Side-chain swaps in a minibinder against a Rossellomorea helix-turn-helix regulator

A lone tryptophan marks the binding site on this target, a helix-turn-helix transcriptional regulator from Rossellomorea. Beside it lie a short loop and several aspartates, and beyond them a stretch rich in lysine and arginine.

Target sequence: MALKRELSSLDNQANFRKTLGKHLRYKREELNLSQEKFAWDAGLDDKNFGKIERGVKGPSIRTLYKLRHTHNLSIDQLLDDVKAELEQEGDD

Starting minibinder, 89 residues: LRALIRRLKAERERIDRELAAMPKDPGEEDDGVDDDDFEEYARELMASAPPGAEGRRRARRRIRRQRRILLLFERHYQLTVRIEALEAL

Folding the sequences together gives this model.
């Protein structure tokens, strides 16, 4: 039973959620949309999406599916941006 | 085709109004729960309910409200997808 050391840390999971929420916020701000409009246009509860943006919880795959279709969110680019930021934080 | 699109958009607007008018017990805040969280949310809400029948009734009303909210957001999404598909024809 081997666990990837970098991915199993509780600190890494919380840091991942916060970084992911930040980049979702960047996408929303790029579209010049409020949290409420961004969520409601995608058929999402804006209270739940607010938690996701703050990193309190992670988005479900269903949530990402809806955001991809409604806001043309590239999941690959989102994850690449998150990875790049997490790697920079680990340098110092 | 345009008449169907208008009917679907009207249904989506009715959903928005129902969500805005959703009743809740005094002092309760919206919980911000999604489909993946719902079973655990319901279990935890019942487990933390004050002892007695009134506490359980309040918890059950809150669970039913949240389930309705989730169903409405899902219907809203399905309408949006269908409207977009029809508009692309």
């Amino acid at each position: 039973m081997a666990l990837k050391r970098e991915l199993s840390s509780l600190d890494n999971q919380a840091n991942f959620r916060k970084t992911l929420g930040k980049h979702l916020r960047y996408k929303r701000e790029e579209l010049n949309l409020s949290q409420e409009k961004f969520a409601w246009d995608a058929g999402l509860d804006d209270k739940n999406f607010g938690k996701i943006e703050r990193g309190v919880k992670g988005p479900s795959i269903r949530t990402l599916y809806k955001l991809r279709h409604t806001h043309n969110l590239s999941i690959d680019q989102l994850l690449d941006d998150v990875k790049a930021e997490l790697e920079q934080e680990g340098d110092d | 085709l345009r008449a169907l699109i208008r009917r679907l958009k009207a249904e989506r607007e009715r959903i928005d109004r129902e969500l805005a008018a959703m009743p809740k017990d005094p002092g309760e805040e919206d919980d911000g729960v999604d489909d993946d969280d719902f079973e655990e949310y319901a279990r935890e809400l019942m487990a933390s309910a004050p002892p007695g029948a009134e506490g359980r009734r309040r918890a059950r009303r809150r669970i039913r409200r949240q389930r309705r909210i989730l169903l409405l957001f899902e219907r809203h999404y399905q309408l949006t997808v269908r409207i977009e598909a029809l508009e692309a024809l």

All structures and binding effects described here are computed, not measured. Each variant carries swaps in the binder and is compared with the parent sequence, the best design up to that point.

The first variant combines p.Asp37Glu in helix 2 with p.Phe73Arg in helix 3. Asp37 forms a salt bridge with target Lys57, while Phe73 rests against target Trp40 and the Gly43, Leu44 and Asp45 loop. The variant ranks lower. It cannot be placed reliably, perhaps because arginine brings charge onto a largely nonpolar patch.

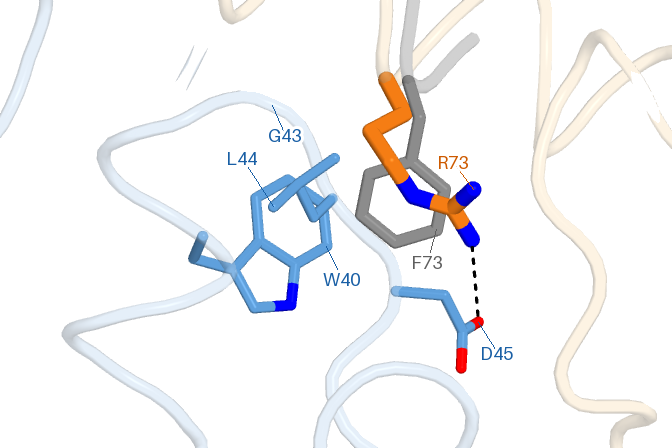
The p.Phe73Arg swap beside target Trp40 and Gly43 to Asp45, with the old side chain gray, the new orange and target residues blue. Only one of the repeated predictions is pictured each time, with dashes for its possible hydrogen bonds; a bond that most other predictions lack is treated as absent in the text.

Next, p.Asp37Glu accompanies p.Glu74Lys, which replaces a helix 3 glutamate paired with target Arg62 and Lys66. This comes out far behind in the prediction. No dependable binding mode emerges, plausibly because lysine faces two like charges.

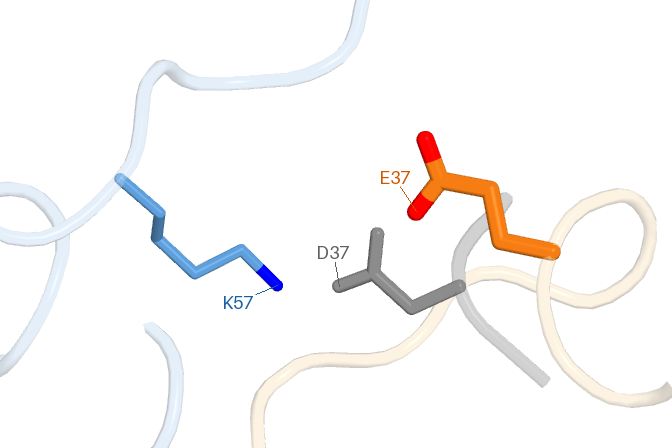
The p.Asp37Glu swap near target Lys57, overlaid on the parent pose.

The swaps p.Leu19Ala and p.Glu74Thr shorten a helix 1 leucine touching target Trp40 and neutralize the same glutamate. A much weaker binder is expected. Its placement is uncertain, and lost packing or lost charge pairing could be responsible.

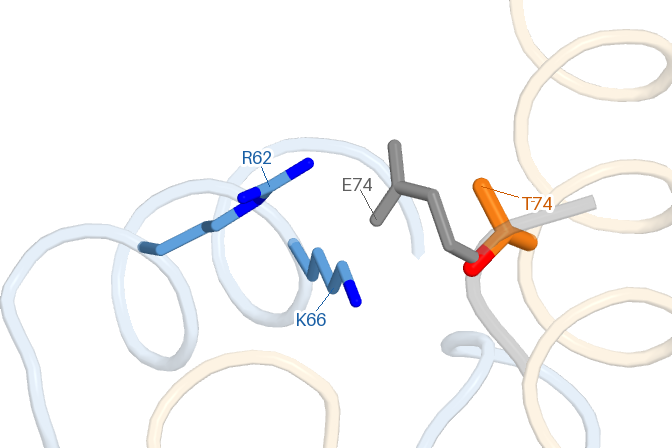
The p.Glu74Thr swap beside target Arg62 and Lys66.

With p.Phe73Asp and p.Glu74Ile, the ring on target Trp40 becomes an acid and the neighboring acid becomes nonpolar. The pair is computed to be strongly unfavorable. The complex is unresolved, and both residues seem mismatched to their surroundings.

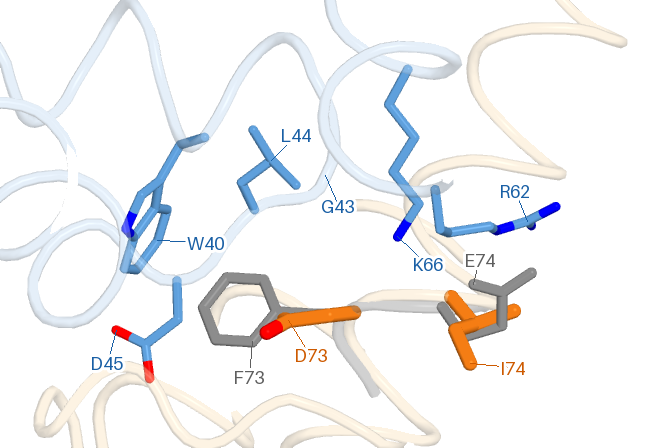
The p.Phe73Asp and p.Glu74Ile swaps on the parent pose, near target Trp40, Asp45, Arg62 and Lys66.

At the same two contacts, p.Phe73Ile with p.Glu74Ile ranks far lower. Keeping position 73 nonpolar does not secure a definite pose, which casts suspicion on the missing glutamate without isolating it.

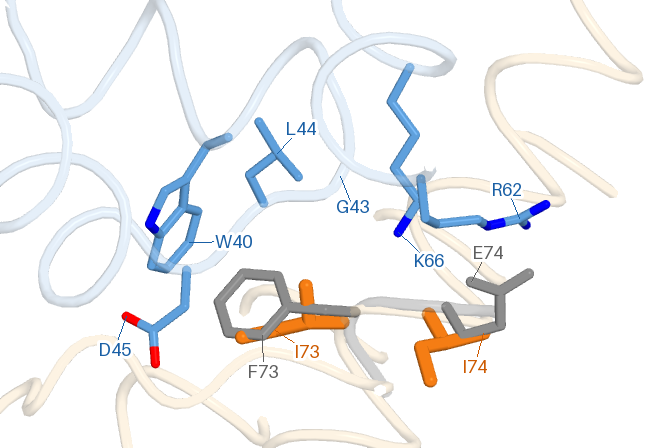
The p.Phe73Ile and p.Glu74Ile swaps on the parent pose, near target Trp40, Arg62 and Lys66.

In the binder's first loop, p.Asp31Tyr replaces a residue with a backbone hydrogen bond to target Lys51. The prediction is essentially unchanged, and the swap is not kept. Tyrosine only grazes that lysine, so the bond appears dispensable.

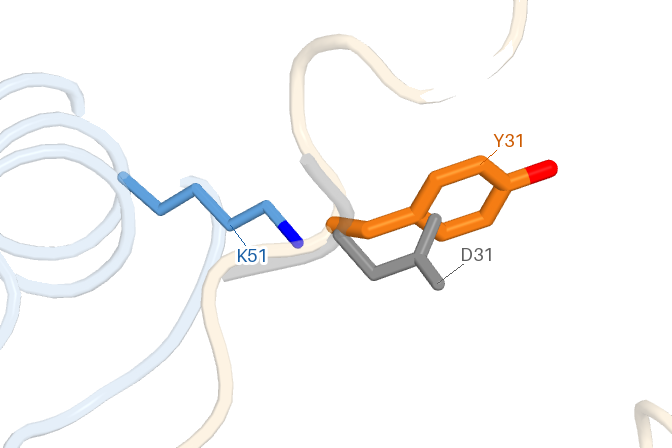
The p.Asp31Tyr swap beside target Lys51.

Another variant joins p.Leu45Ala, at a helix 2 position without lasting target contact, to p.Phe73Leu on the tryptophan patch. It comes out far ahead in the prediction and becomes the parent sequence. Leu73 keeps the ring's partners. Binder Ala20 replaces Asp16 against target Trp40, while binder Asp30 and Gln66 gain bonds to target Arg54 and Asp45, respectively. The smaller leucine may seat the binder better, though either swap could contribute.

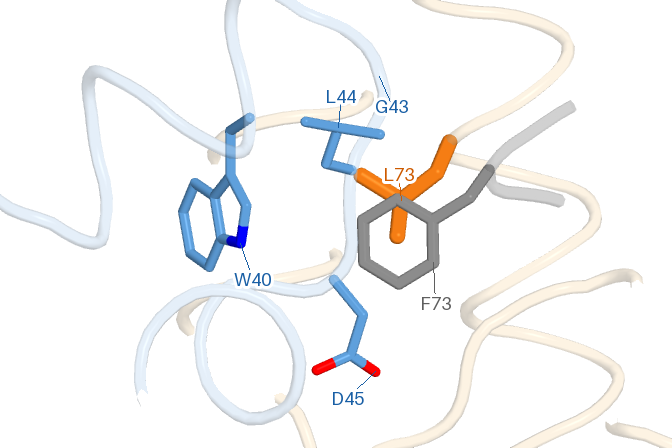
The p.Phe73Leu swap beside target Trp40 and Gly43 to Asp45.

The swap p.Leu19Phe enlarges the helix 1 contact with target Trp40. It ranks far lower. Phenylalanine still meets the tryptophan, and binder Asp16 and His76 gain hydrogen bonds to it, but Ala20 loses contact and Asp30 releases target Lys51 and Arg54. The added bulk probably shifts the binder.

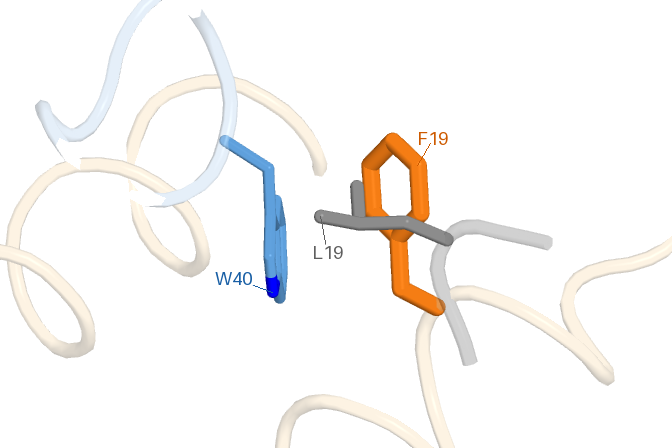
The p.Leu19Phe swap beside target Trp40.

In helix 3, p.Val81Arg replaces a valine lying against target His69. The swap is computed to be unfavorable. Arginine hardly engages the histidine, binder Glu84 loses its hydrogen bond to it, and binder Tyr77 leaves target Thr70, suggesting a loosened helix end in this variant.

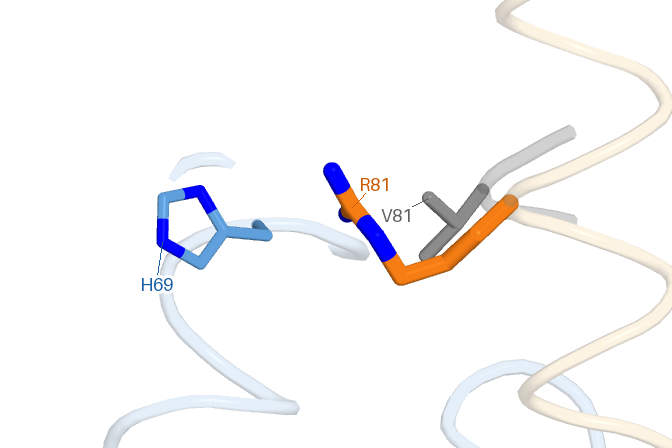
The p.Val81Arg swap beside target His69.

The loop swap p.Glu29Thr removes a glutamate that only brushes target Lys47. This variant is expected to be a stronger binder and is carried forward. Threonine makes no persistent contact, but binder Asp30 trades target Lys51 and Arg54 for a salt bridge with Lys47, so the benefit may be indirect.

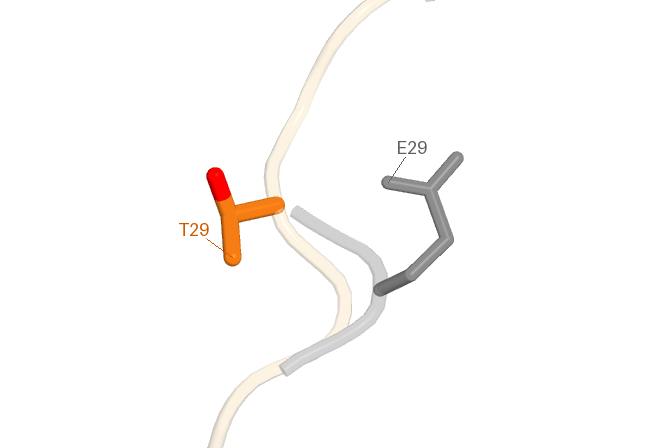
The p.Glu29Thr swap, with the old binder overlaid on the new pose and no target residue nearby.

Now p.Asp37Glu, at the bridge to target Lys57, is paired with p.Ile69Lys, where a helix 3 isoleucine skims target Asp45. The variant ranks higher, and both swaps enter the parent sequence. Glu37 preserves the bridge, while Lys69 lies along target Asp45 and forms salt bridges with it and Asp46. This added charge pairing is the likelier cause, although it is not tested alone.

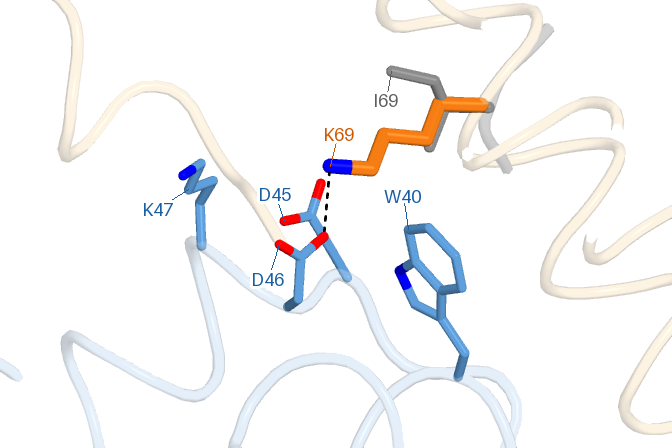
The p.Ile69Lys swap beside target Trp40, Asp45, Asp46 and Lys47.

The swap p.Arg82Ala trims a helix 3 residue with no stable target partner. It comes out level in the prediction and is not adopted. Alanine also finds no partner, as befits a position outside the interface.

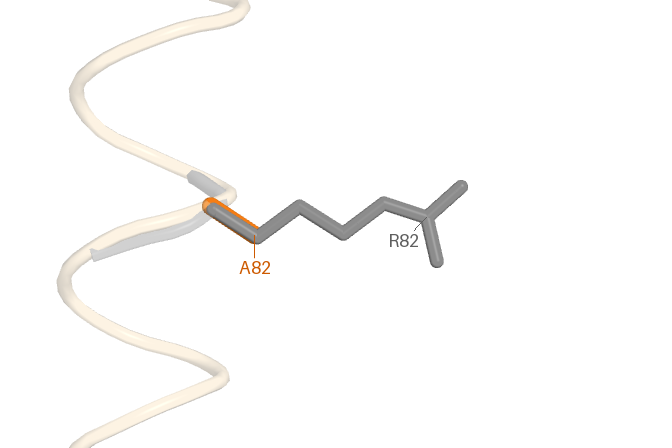
The p.Arg82Ala swap, with no target residue nearby.

At the contact with target His69, p.Val81Arg returns alongside p.Gly52Ser, in a binder loop position without regular target contact. The pair ranks about the same, leaving the parent sequence unchanged. Ser52 stays unengaged, while Arg81 hydrogen-bonds to the histidine's backbone, perhaps offsetting the bond that binder Glu84 again loses. The cost of arginine here seems to depend on context.

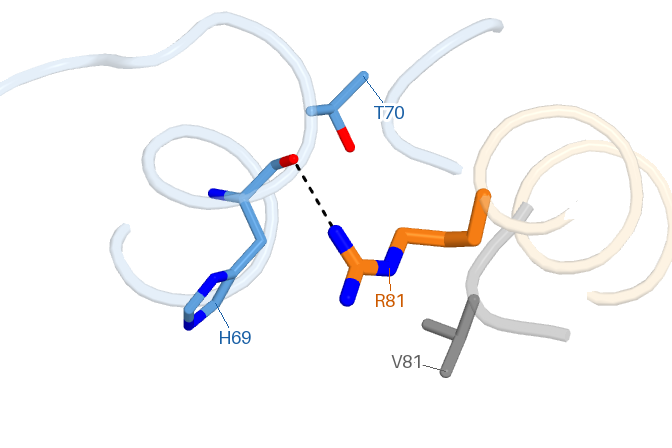
The p.Val81Arg swap beside target His69 and Thr70.

The swaps p.Gly32Asp and p.Gln66Arg alter a loop glycine whose backbone bonds to target Lys51 and a helix 3 glutamine bonded to target Asp45. The result is expected to be a far weaker binder. With no trustworthy pose, contacts cannot explain the loss.

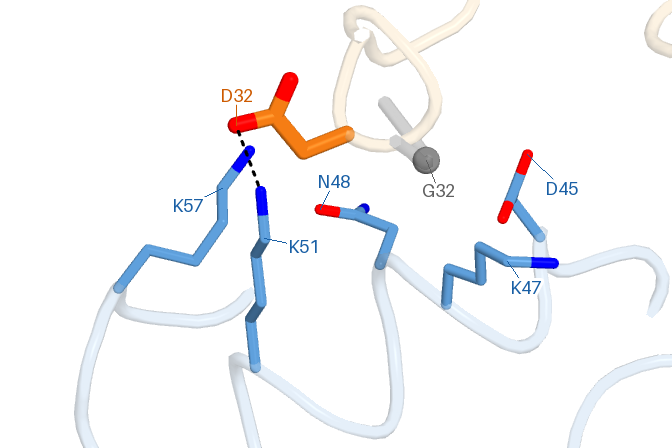
The p.Gly32Asp swap near target Asp45, Lys47, Asn48, Lys51 and Lys57.

Together, p.Lys69Ile and p.Leu73Arg replace the lysine bridging target Asp45 and Asp46 and the leucine on target Trp40. They come out far behind in the prediction. The binder has no clear position, plausibly because charge leaves an acidic patch and arrives on a nonpolar one.

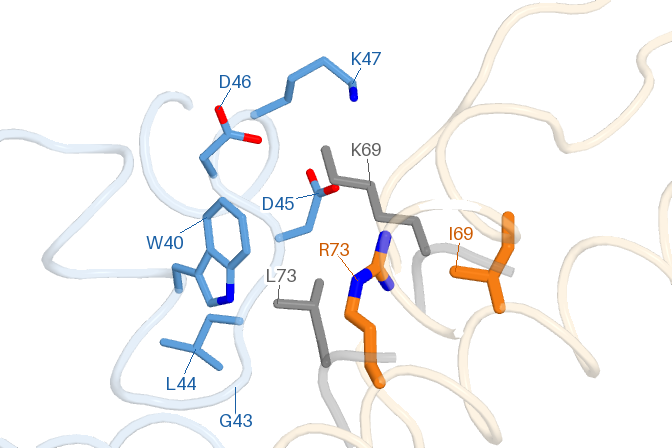
The p.Leu73Arg and p.Lys69Ile swaps near target Trp40 and Gly43 to Lys47.

Alone, p.Glu74Lys reverses the charge paired with target Arg62 and Lys66. It is computed to be highly unfavorable. This single swap suffices to leave the pose undefined, most likely through repulsion where there had been attraction.

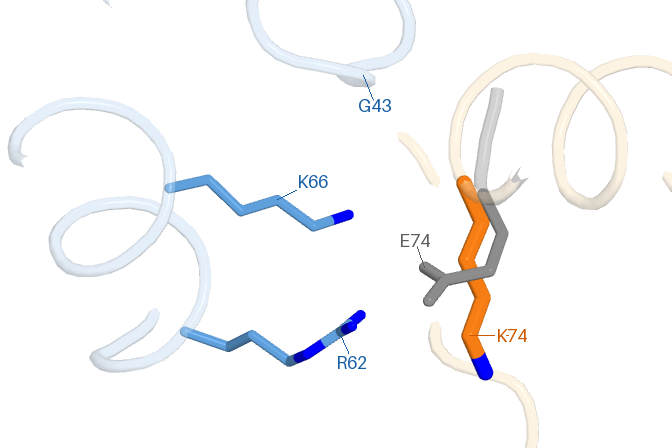
The p.Glu74Lys swap on the parent pose, near target Gly43, Arg62 and Lys66.

In the first loop, p.Asp31Pro and p.Gly32Ile replace an aspartate now grazing target Lys47 and the glycine bonded to target Lys51. The variant ranks much lower. Pro31 has no consistent partner, Ile32 leans on target Asp45 instead, and binder Asp30 loses target Lys51 and Arg54. Both new residues restrict the backbone and may distort the loop.

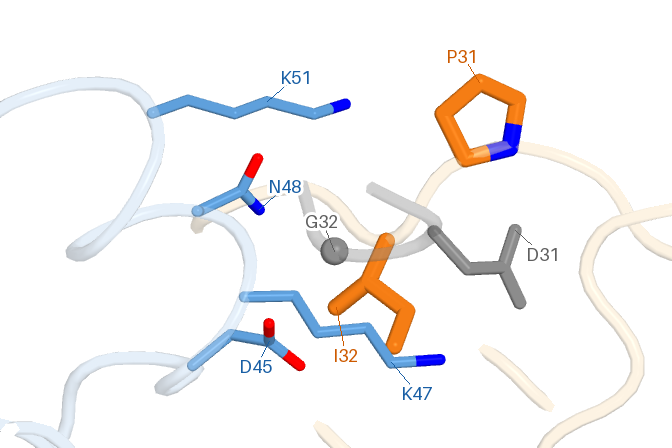
The p.Gly32Ile and p.Asp31Pro swaps near target Asp45, Lys47, Asn48 and Lys51.

The pair p.Leu19Arg and p.Gly32Leu changes the contacts with target Trp40 and Lys51, respectively. A far weaker binder is expected. Both new residues turn to target Asp45, arginine through a salt bridge and leucine through packing. These gains apparently fail to repay the lost leucine packing and the loop's backbone bonds to target Lys51.

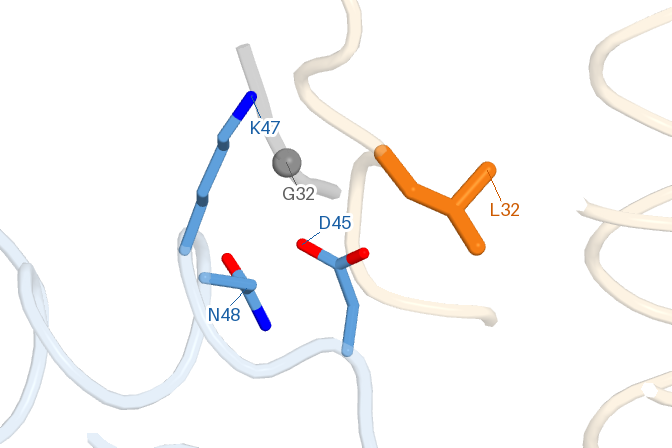
The p.Gly32Leu swap near target Asp45, Lys47 and Asn48.

With p.Val33Asn and p.Leu73Thr, polar residues replace a loop valine lightly touching target Asp45 and Asn48 and the leucine on target Trp40. The variant comes out far behind in the prediction. No reliable complex forms in the model, and threonine may be too small and polar for the patch.

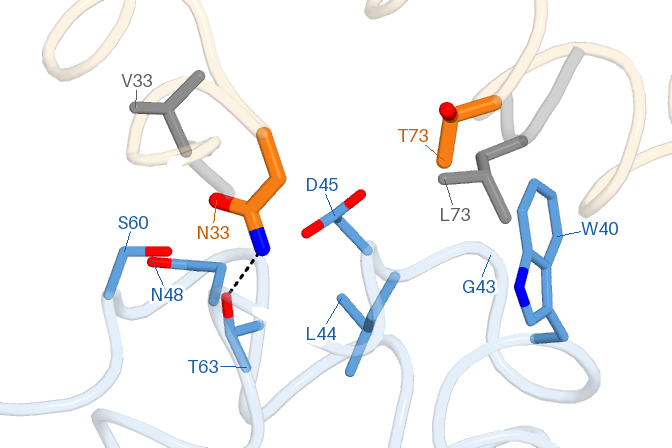
The p.Leu73Thr and p.Val33Asn swaps near target Trp40, Asp45, Asn48, Ser60 and Thr63.

The best design overall carries p.Glu29Thr, p.Asp37Glu, p.Leu45Ala, p.Ile69Lys and p.Phe73Leu. It ranks far higher than the start, and its interface is predicted with confidence.

Final sequence: LRALIRRLKAERERIDRELAAMPKDPGETDDGVDDDEFEEYAREAMASAPPGAEGRRRARRRIRRQRRKLLLLERHYQLTVRIEALEAL

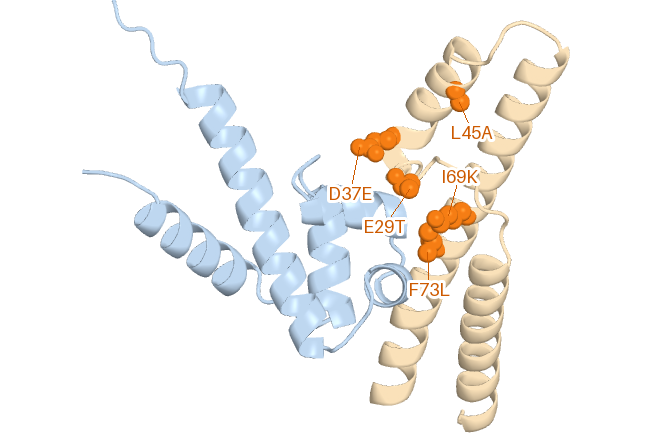
The whole final complex, with the target pale blue, the binder pale orange and side chains differing from the start as orange spheres.

The predictions favor moderately sized nonpolar side chains around target Trp40, with leucine at binder positions 19 and 73. Around this patch they favor complementary charges: binder Glu74 against target Arg62 and Lys66, binder Lys69 against target Asp45 and Asp46, and an acid at position 37 against target Lys57. The preferred binder loop has threonine at 29 and glycine at 32, with backbone bonds to target Lys51, while binder Gln66 meets target Asp45 and binder Val81 covers target His69. The clearest things to avoid are lysine at 74 and phenylalanine at 19. Paired swaps also argue against neutral residues at 74, polar or charged residues at 73, and added side chains at 32.